Q: The target is an IrrE N-terminal-like domain-containing protein from Aliiroseovarius pelagivivens.

Target sequence: MLTPSAMSHQRSKDGAFSFVEDGIFFRSVVVHELAHAVMDPVPCPFDDCIVADEYIAYAMQVMSLPPSLQKKFGERPSAGQPVSRDKLSELMLFMSPDGFAQDVWAHLKQRPDACDYIGKVAGRDILLDRERFDSD

Starting minibinder: MSKKEKKKIRKKNEKKLGKLVYKYRKKYPKGKGNFVEIINELLSEVEDEDWEVVYKVLKILLEGLIKDE

Folding the sequences together gives this model.
């Protein structure tokens, strides 16, 4: 699912993708949209799998960049710290899509086999979302 | 690499992508029909070098989804 927030951030002067030239950036946005289309029919064990689906979309988007730009993307301010699954939250995605994208890439780079991890997240073998309860 | 060689590689990879999409749709038959339209639109609008990048990334995701594990 493509959101106005995601498109707006991709145009921001200080956004996570602001250093990427227009042609490469637009290609990466199309990849992001394509990933959502691929994930749409994959059953979700919860009401929705927005964290997992955005994880996949941003991971694919960054992977579509030339290697030098992937390296530069990984050198953003949060790149030196471990990223746990707890930082990959719906709240973080909503509050800071750029921060979420940076955390996704950092987290993925910490996996022993990034392609294997992508397949497991996409196929719902690794669950980044959880059952929502209105218990507060 | 020559323009002729890039076009030949693209045709070969288009066949591979078609096979992957076929397997993907068998595994997830309730998908929206617009996926094929989105892929075709993307393929028609990019230069050969851009297409190859998109194909490689898409291949990673599709292969991950169609695994039997």
């Amino acid at each position: 699912m493509l959101t106005p927030s995601a498109m707006s951030h991709q145009r921001s002067k200080d956004g996570a993708f602001s250093f990427v030239e227009d042609g490469i950036f637009f290609r990466s946005v199309v990849v992001h949209e394509l990933a959502h289309a691929v994930m749409d029919p994959v059953p979700c064990p919860f009401d929705d799998c927005i964290v997992a689906d955005e994880y996949i979309a941003y991971a694919m988007q960054v992977m579509s960049l030339p290697p030098s730009l992937q390296k530069k993307f990984g050198e953003r301010p949060s790149a030196g710290q471990p990223v746990s699954r707890d930082k990959l939250s719906e709240l973080m995605l909503f509050m800071s899509p750029d921060g979420f994208a940076q955390d996704v890439w950092a987290h993925l780079k910490q996996r022993p086999d990034a392609c294997d991890y992508i397949g497991k997240v996409a196929g719902r073998d690794i669950l980044l979302d959880r059952e929502r309860f209105d218990s507060d | 690499m020559s323009k002729k060689e890039k076009k030949k590689i693209r045709k070969k990879n288009e066949k591979k992508l078609g096979k992957l999409v076929y397997k993907y749709r068998k595994k997830y038959p309730k998908g929206k029909g617009n996926f094929v339209e989105i892929i075709n639109e993307l393929l028609s609008e990019v230069e050969d070098e851009d297409w190859e990048v998109v194909y490689k990334v898409l291949k990673i995701l599709l292969e991950g989804l169609i695994k039997d594990e």

A: Every structure and effect on binding here is a computed prediction, presumably a reasonable guess, but not a measurement.

Q: The first trial changes the binder's glycine 31 to histidine and leucine 42 to glutamate. Gly31 grazes target Pro41, and Leu42 rests on target Leu34. What does this do to the strength of the complex?

A: Nothing notable is predicted, so the starting design remains the parent, the one further edits build on. His31 rests on Pro41, while Glu42 keeps Leu34 but sits near the target's like-charged Glu33. A small gain and a small penalty may cancel.

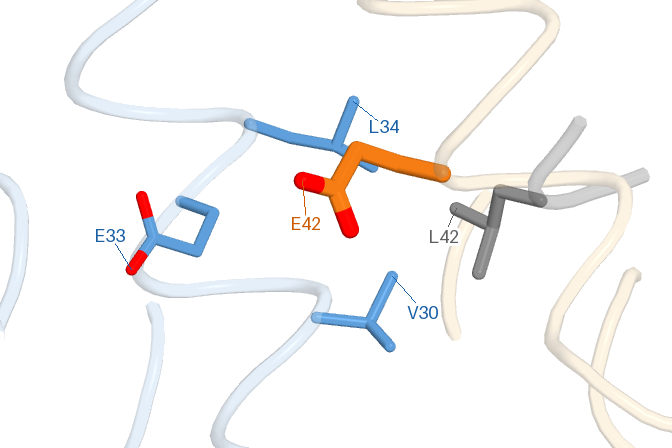
Binder leucine 42 to glutamate, with the old side chain gray, the new one orange, and target Val30, Glu33 and Leu34 blue. Each close-up shows one of several predicted models, with close polar atoms joined by dashes; the text goes by what most predictions agree on, which may be fewer bonds.

Q: Next come aspartate 50 to glutamine and valine 57 to tyrosine. Asp50 forms a salt bridge with target Arg27; Val57 lies against target Met60, Met63 and Ser64. Is this a stronger binder than the parent?

A: No, it is predicted to be weaker. Gln50 touches Arg27 without the salt bridge, and Tyr57 adds a hydrogen bond to Met63's backbone. Either the lost charge or the added bulk could be responsible.

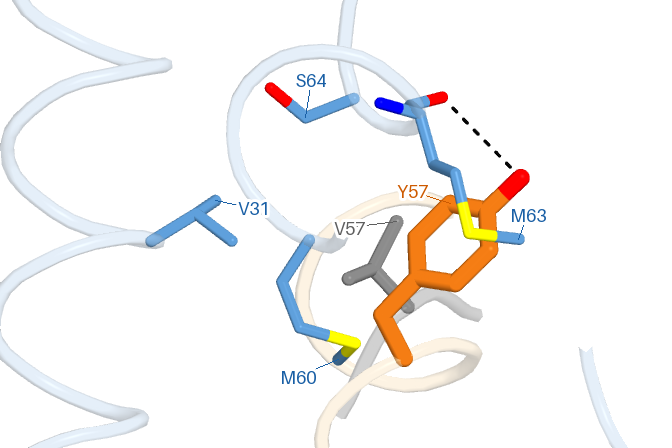
Valine 57 to tyrosine, with target Val31, Met60, Met63 and Ser64.

Q: Take leucine 61 to arginine and glutamate 69 to alanine. Leu61 nestles among target Ala35, Val38, Ile56 and Met60; Glu69 has no steady partner. Is affinity likely to rise or fall?

A: It is expected to fall sharply. The variant cannot be placed reliably on the target, plausibly because arginine brings a charge into a hydrophobic pocket.

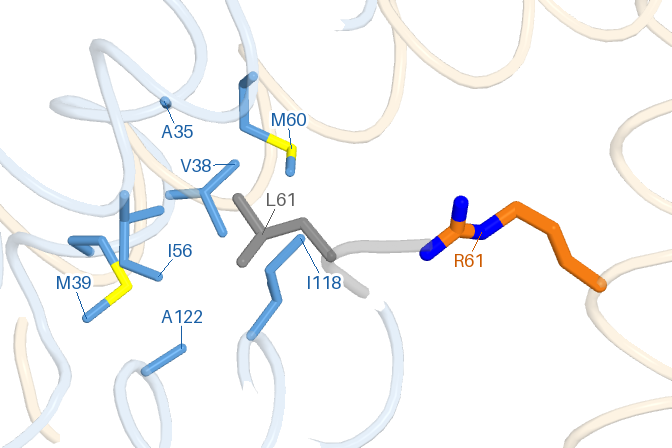
Leucine 61 to arginine, overlaid on the parent's pose, with target Ala35, Val38, Ile56 and Met60.

Q: Would you keep phenylalanine 35 to leucine, leucine 42 to tyrosine and leucine 58 to glutamine? Phe35 touches target Ala37 and Val38, and both leucines touch target Leu34.

A: Drop them; predicted binding suffers badly. No dependable bound arrangement emerges. Disturbing neighboring hydrophobic contacts together may be too much.

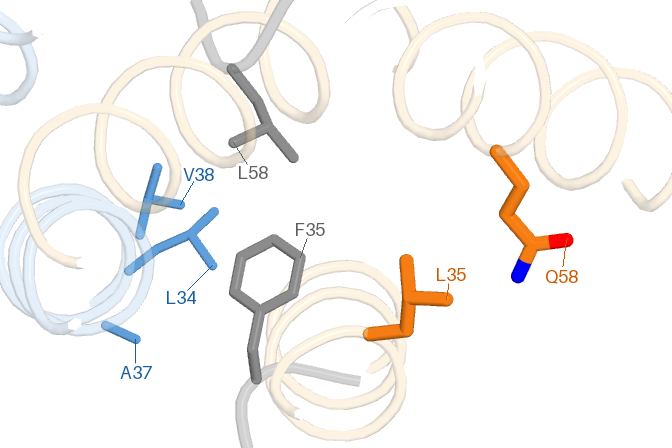
Leucine 58 to glutamine and phenylalanine 35 to leucine, overlaid on the parent's pose, with target Leu34, Ala37 and Val38.

Q: What do lysine 8 to glutamate and phenylalanine 35 to glutamine do to the complex? Lys8 makes no lasting contact, while Phe35 sits on target Ala37 and Val38.

A: They are predicted to strengthen it, and this becomes the parent. Glu8 stays off the interface, Gln35 meets target Asp40 and Pro41, and binder Ile60 picks up target Met63. Glutamine may suit that more polar edge, though neither edit is tested alone.

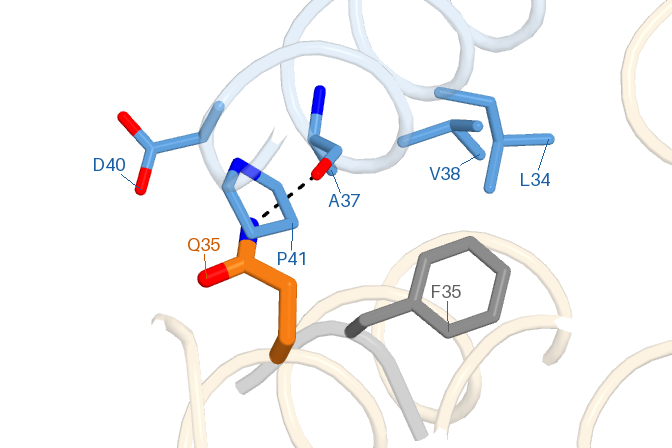
Phenylalanine 35 to glutamine, with target Ala37, Val38, Asp40 and Pro41.

Q: Now valine 57 to proline and leucine 62 to isoleucine. Here Val57 touches target Val31, Met63 and Ser64, and Leu62 touches target Val38. Is this stronger?

A: No, it is modelled as equivalent, and the parent stays. Pro57 contacts target Val31 and Met60, and Ile62 keeps Val38. Both roughly preserve size and nonpolar character, which may explain the tolerance.

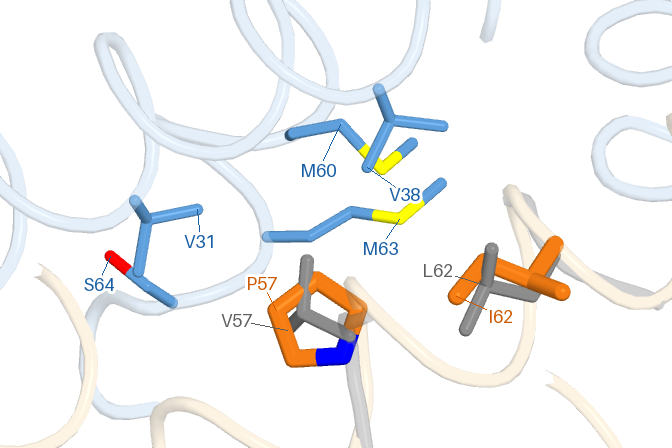
Valine 57 to proline and leucine 62 to isoleucine, with target Val31, Val38, Met60, Met63 and Ser64.

Q: Consider glycine 31 to alanine, valine 36 to isoleucine and isoleucine 38 to lysine. Gly31 and Ile38 skim target Pro41 and Ala37 respectively; Val36 has no regular contact. Is affinity gained or lost?

A: A gain is predicted, and all three carry forward. Ala31 and the binder's neighboring Lys30 settle against Pro41, which binder Tyr24 and Tyr28 release, and Lys38 leans on Ala37. A snugger loop may help, but the credit belongs to the group.

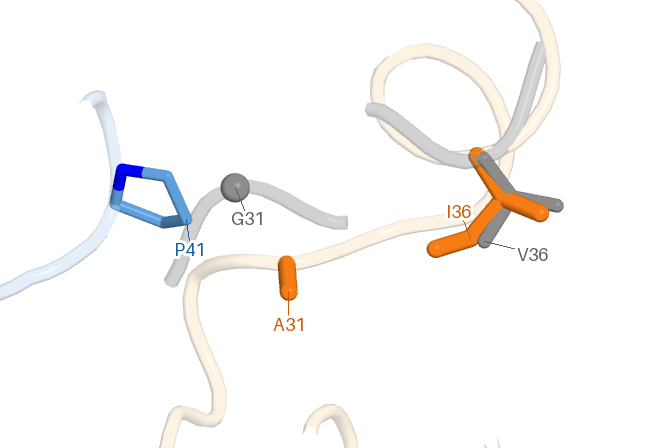
Glycine 31 to alanine and valine 36 to isoleucine, with target Pro41.

Q: Would you keep glutamine 35 to lysine with valine 57 to phenylalanine? Gln35 now hydrogen-bonds to the backbone of target Ala37 and touches Pro41; Val57 meets target Met60, Met63 and Ser64.

A: Drop them; modelled binding suffers. Lys35 trades its hydrogen bond for a salt bridge to target Asp40, and Phe57 keeps valine's partners. The trade may be poor, or the ring too bulky, since binder Val53 and Ile60 lose nearby contacts.

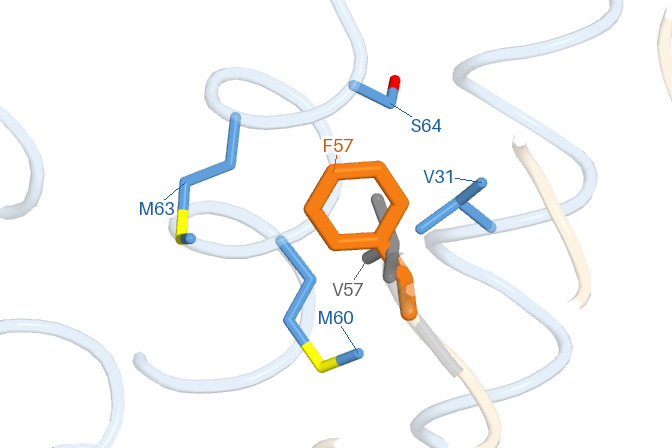
Valine 57 to phenylalanine, with target Val31, Met60, Met63 and Ser64.

Q: How do valine 53 to isoleucine and valine 57 to proline affect the complex? Val53 touches target Arg27 and Ser64, beside Val57's methionine patch.

A: Its predicted strength hardly changes, so the parent stands. Ile53 keeps Arg27, and Pro57 again meets target Val31 and Met60. Compact nonpolar residues seem acceptable here.

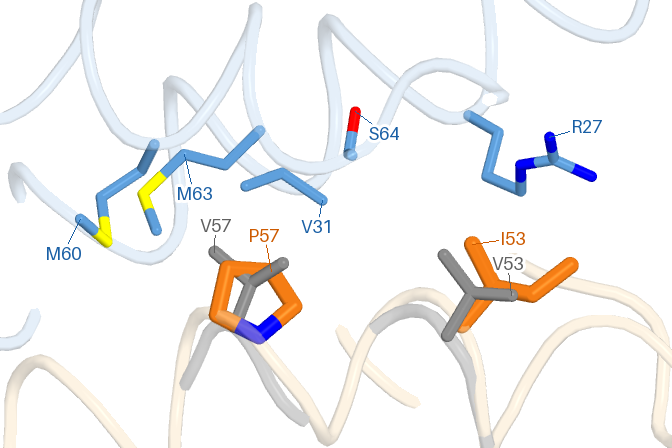
Valine 57 to proline and valine 53 to isoleucine, with target Arg27, Val31, Met60, Met63 and Ser64.

Q: Assess leucine 43 to lysine with valine 57 to isoleucine. Leu43 rests on target Leu34, and Val57 on target Met60, Met63 and Ser64. Gain or loss?

A: A large loss of affinity is expected. Lys43 has no stable contact, while Ile57 adds target Val31. Losing hydrophobic cover on Leu34 is a plausible cause, as is crowding at binder position 57.

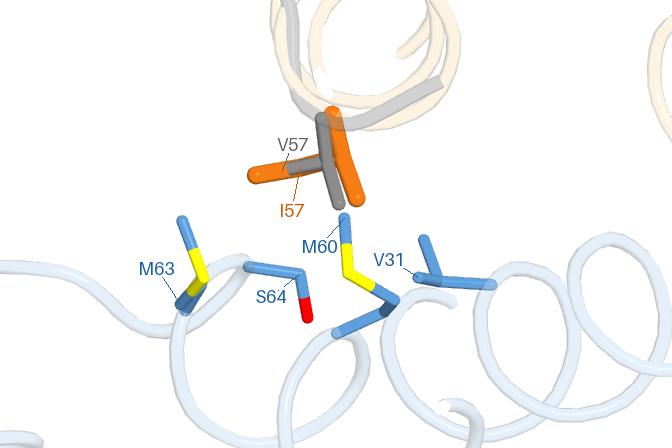
Valine 57 to isoleucine, with target Val31, Met60, Met63 and Ser64.

Q: Do glutamate 45 to leucine and leucine 62 to isoleucine make a stronger binder? Glu45 only brushes target Phe26 and Val30; Leu62 contacts target Val38.

A: Yes, stronger in the prediction, and this is the new parent. Leu45 lies against Phe26 and Val30, Ile62 eases away from Val38, and binder Ile60 gains target Ile118. Covering the hydrophobic patch with leucine is the likelier reason, as Ile62 appeared earlier in a neutral pair, but it is not isolated.

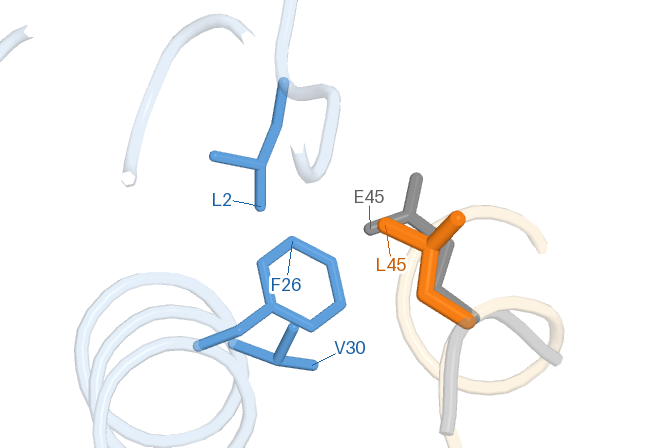
Glutamate 45 to leucine, with target Leu2, Phe26 and Val30.

Q: Keep or drop leucine 42 to arginine with aspartate 50 to asparagine? Leu42 touches target Glu33 and Leu34, and Asp50 pairs with target Arg27.

A: Drop them; computed binding weakens. Arg42 keeps the same partners, Asn50 replaces the salt bridge with a hydrogen bond, and binder Leu45 loses target Phe26. As with glutamine earlier, removing Asp50's charge may be costly.

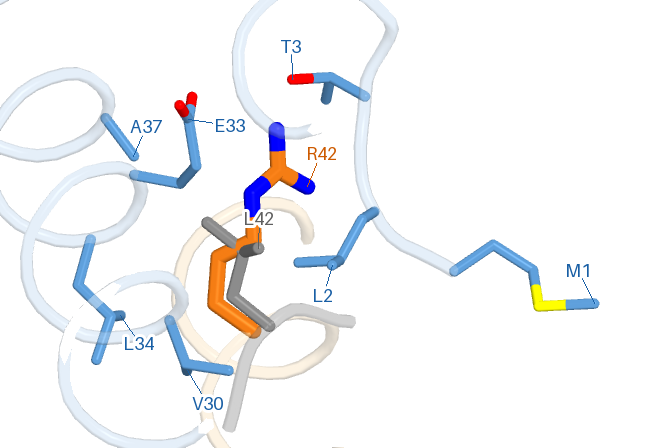
Leucine 42 to arginine, with target Val30, Glu33, Leu34 and Ala37.

Q: What happens with tyrosine 28 to methionine, glutamine 35 to glycine and valine 53 to glutamate? Tyr28 lies on target Val42 and Pro43, Gln35 now grazes target Asp40, and Val53 touches target Arg27 and Ser64.

A: The complex is predicted to weaken greatly, with no trustworthy placement from which to read contacts. The lost ring, a helix-loosening glycine or the new charge could each contribute.

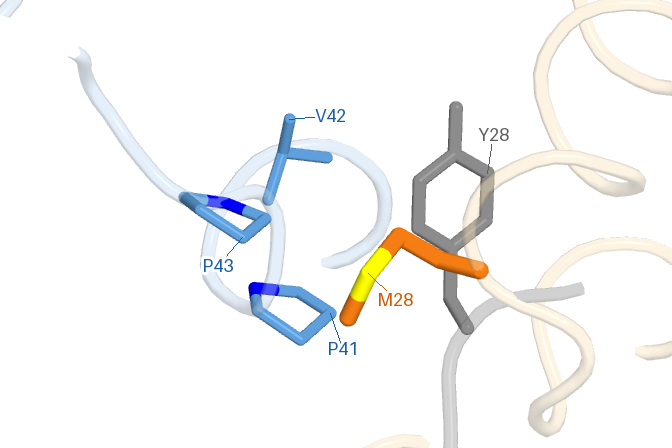
Tyrosine 28 to methionine, overlaid on the parent's pose, with target Pro41, Val42 and Pro43.

Q: Try lysine 38 to valine, leucine 42 to lysine and valine 57 to tyrosine. Lys38 now skims target Ala37, Leu42 meets target Glu33 and Leu34, and Val57 occupies the methionine patch. Stronger than the parent?

A: No, far weaker by prediction. All three keep their partners, and Tyr57 again hydrogen-bonds to the backbone of target Met63, so their own contacts explain little. Binder Val53 and Leu58 lose contacts, perhaps through crowding.

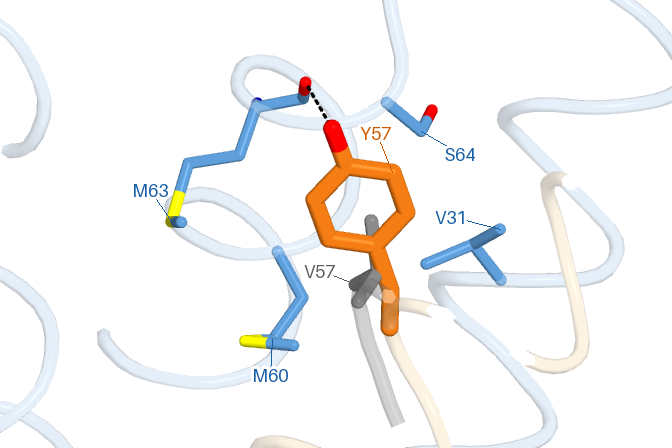
Valine 57 to tyrosine, with target Val31, Met60, Met63 and Ser64.

Q: Would lysine 30 to valine and isoleucine 60 to threonine gain or lose affinity? Lys30 touches target Pro41; Ile60 touches target Cys115 and Ile118.

A: They are expected to lose a great deal. Val30 retains Pro41, but Thr60 reaches only Cys115. Smaller, polar threonine probably covers this hydrophobic spot poorly, though the loop edit may share the blame.

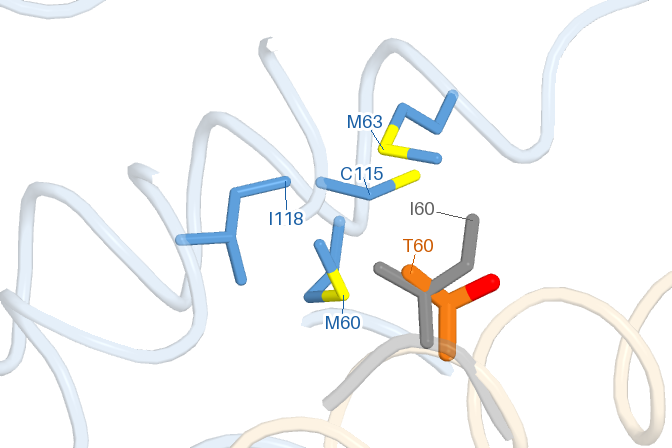
Isoleucine 60 to threonine, with target Met60, Met63, Cys115 and Ile118.

Q: Would you keep lysine 38 to threonine and isoleucine 39 to methionine? Lys38 brushes target Ala37, and Ile39 sits on target Ala37 and Val38.

A: Either way; predicted binding doesn't shift, so the parent is retained. Thr38 also brushes Ala37, and Met39 keeps Val38, which may be enough hydrophobic contact.

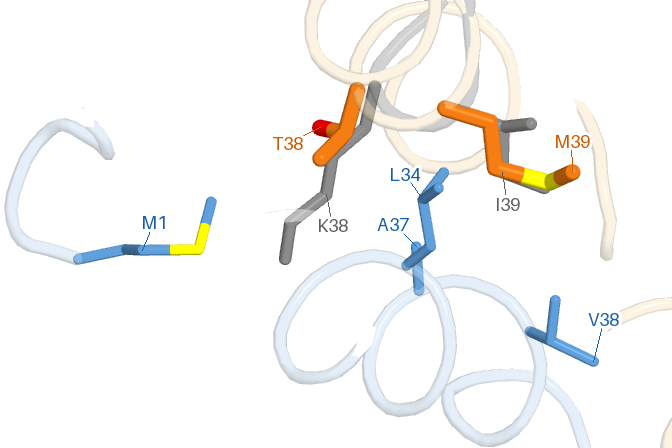
Isoleucine 39 to methionine and lysine 38 to threonine, with target Leu34, Ala37 and Val38.

Q: What do tyrosine 24 to tryptophan and leucine 43 to valine do? Tyr24 touches target Val38 and hydrogen-bonds to its backbone; Leu43 rests on target Leu34.

A: They weaken the modelled complex. Trp24 preserves the hydrogen bond and adds target Pro41, but Val43 scarcely reaches Leu34. Together with the earlier lysine, this suggests that binder position 43 needs hydrophobic reach.

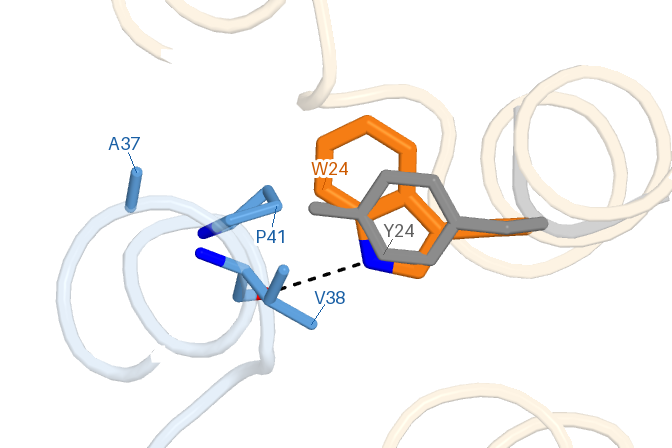
Tyrosine 24 to tryptophan, with target Ala37, Val38 and Pro41.

Q: Is the binder stronger with lysine 30 to tyrosine, valine 57 to methionine and leucine 65 to tryptophan? Lys30 touches target Pro41, Val57 the methionine patch, and Leu65 target Met39, Val42 and Ala122.

A: No, it is predicted to be much weaker. Tyr30 leaves Pro41, Met57 adds target Val31, and Trp65 adds target Val38 and Gly119. Binder Tyr28 and Leu45 lose contacts, so the extra bulk may unseat other parts of the interface.

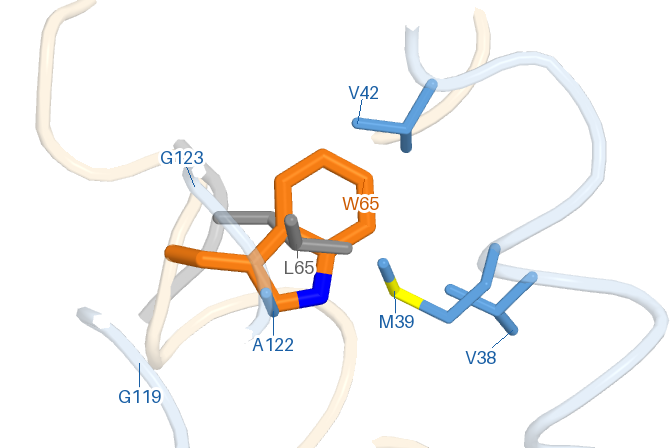
Leucine 65 to tryptophan, with target Val38, Met39, Val42, Gly119 and Ala122.

Q: Which design comes out best overall?

A: The current parent, which is predicted to bind far better than the start. It carries lysine 8 to glutamate, glycine 31 to alanine, phenylalanine 35 to glutamine, valine 36 to isoleucine, isoleucine 38 to lysine, glutamate 45 to leucine and leucine 62 to isoleucine.

Its sequence: MSKKEKKEIRKKNEKKLGKLVYKYRKKYPKAKGNQIEKINELLSLVEDEDWEVVYKVLKILIEGLIKDE

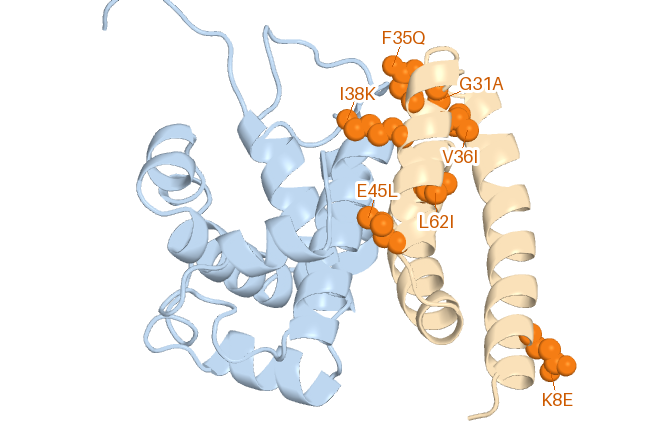
The final complex, with the target pale blue, the binder pale orange, and side chains that differ from the start as orange spheres.

Q: What does this target want from a binder?

A: The predictions favor a closely fitted hydrophobic face, though edits always come in groups, so each position's role is an inference. On the binder's third helix, that means a compact residue at 57 against target Met60, and aliphatic residues at 60, 61 and 65 against target Ile118, Val38 and Ala122 respectively. Binder Leu43 and Leu58 cover target Leu34, and Leu45 extends the face over target Phe26 and Val30.

Around the edge, they favor binder Asp50 paired with target Arg27, Tyr24 hydrogen-bonded to the backbone of target Val38, Tyr28 on target Val42 and Pro43, and Lys30 and Ala31 beside target Pro41. Glutamine suits binder position 35, while 38, 39 and 62 allow some variety.

They disfavor variants that enlarge binder position 57, neutralize Asp50, shorten Leu43, or put polar or charged side chains at 43, 58, 60 or 61. A larger side chain can touch more of the target while the design as a whole loses predicted affinity.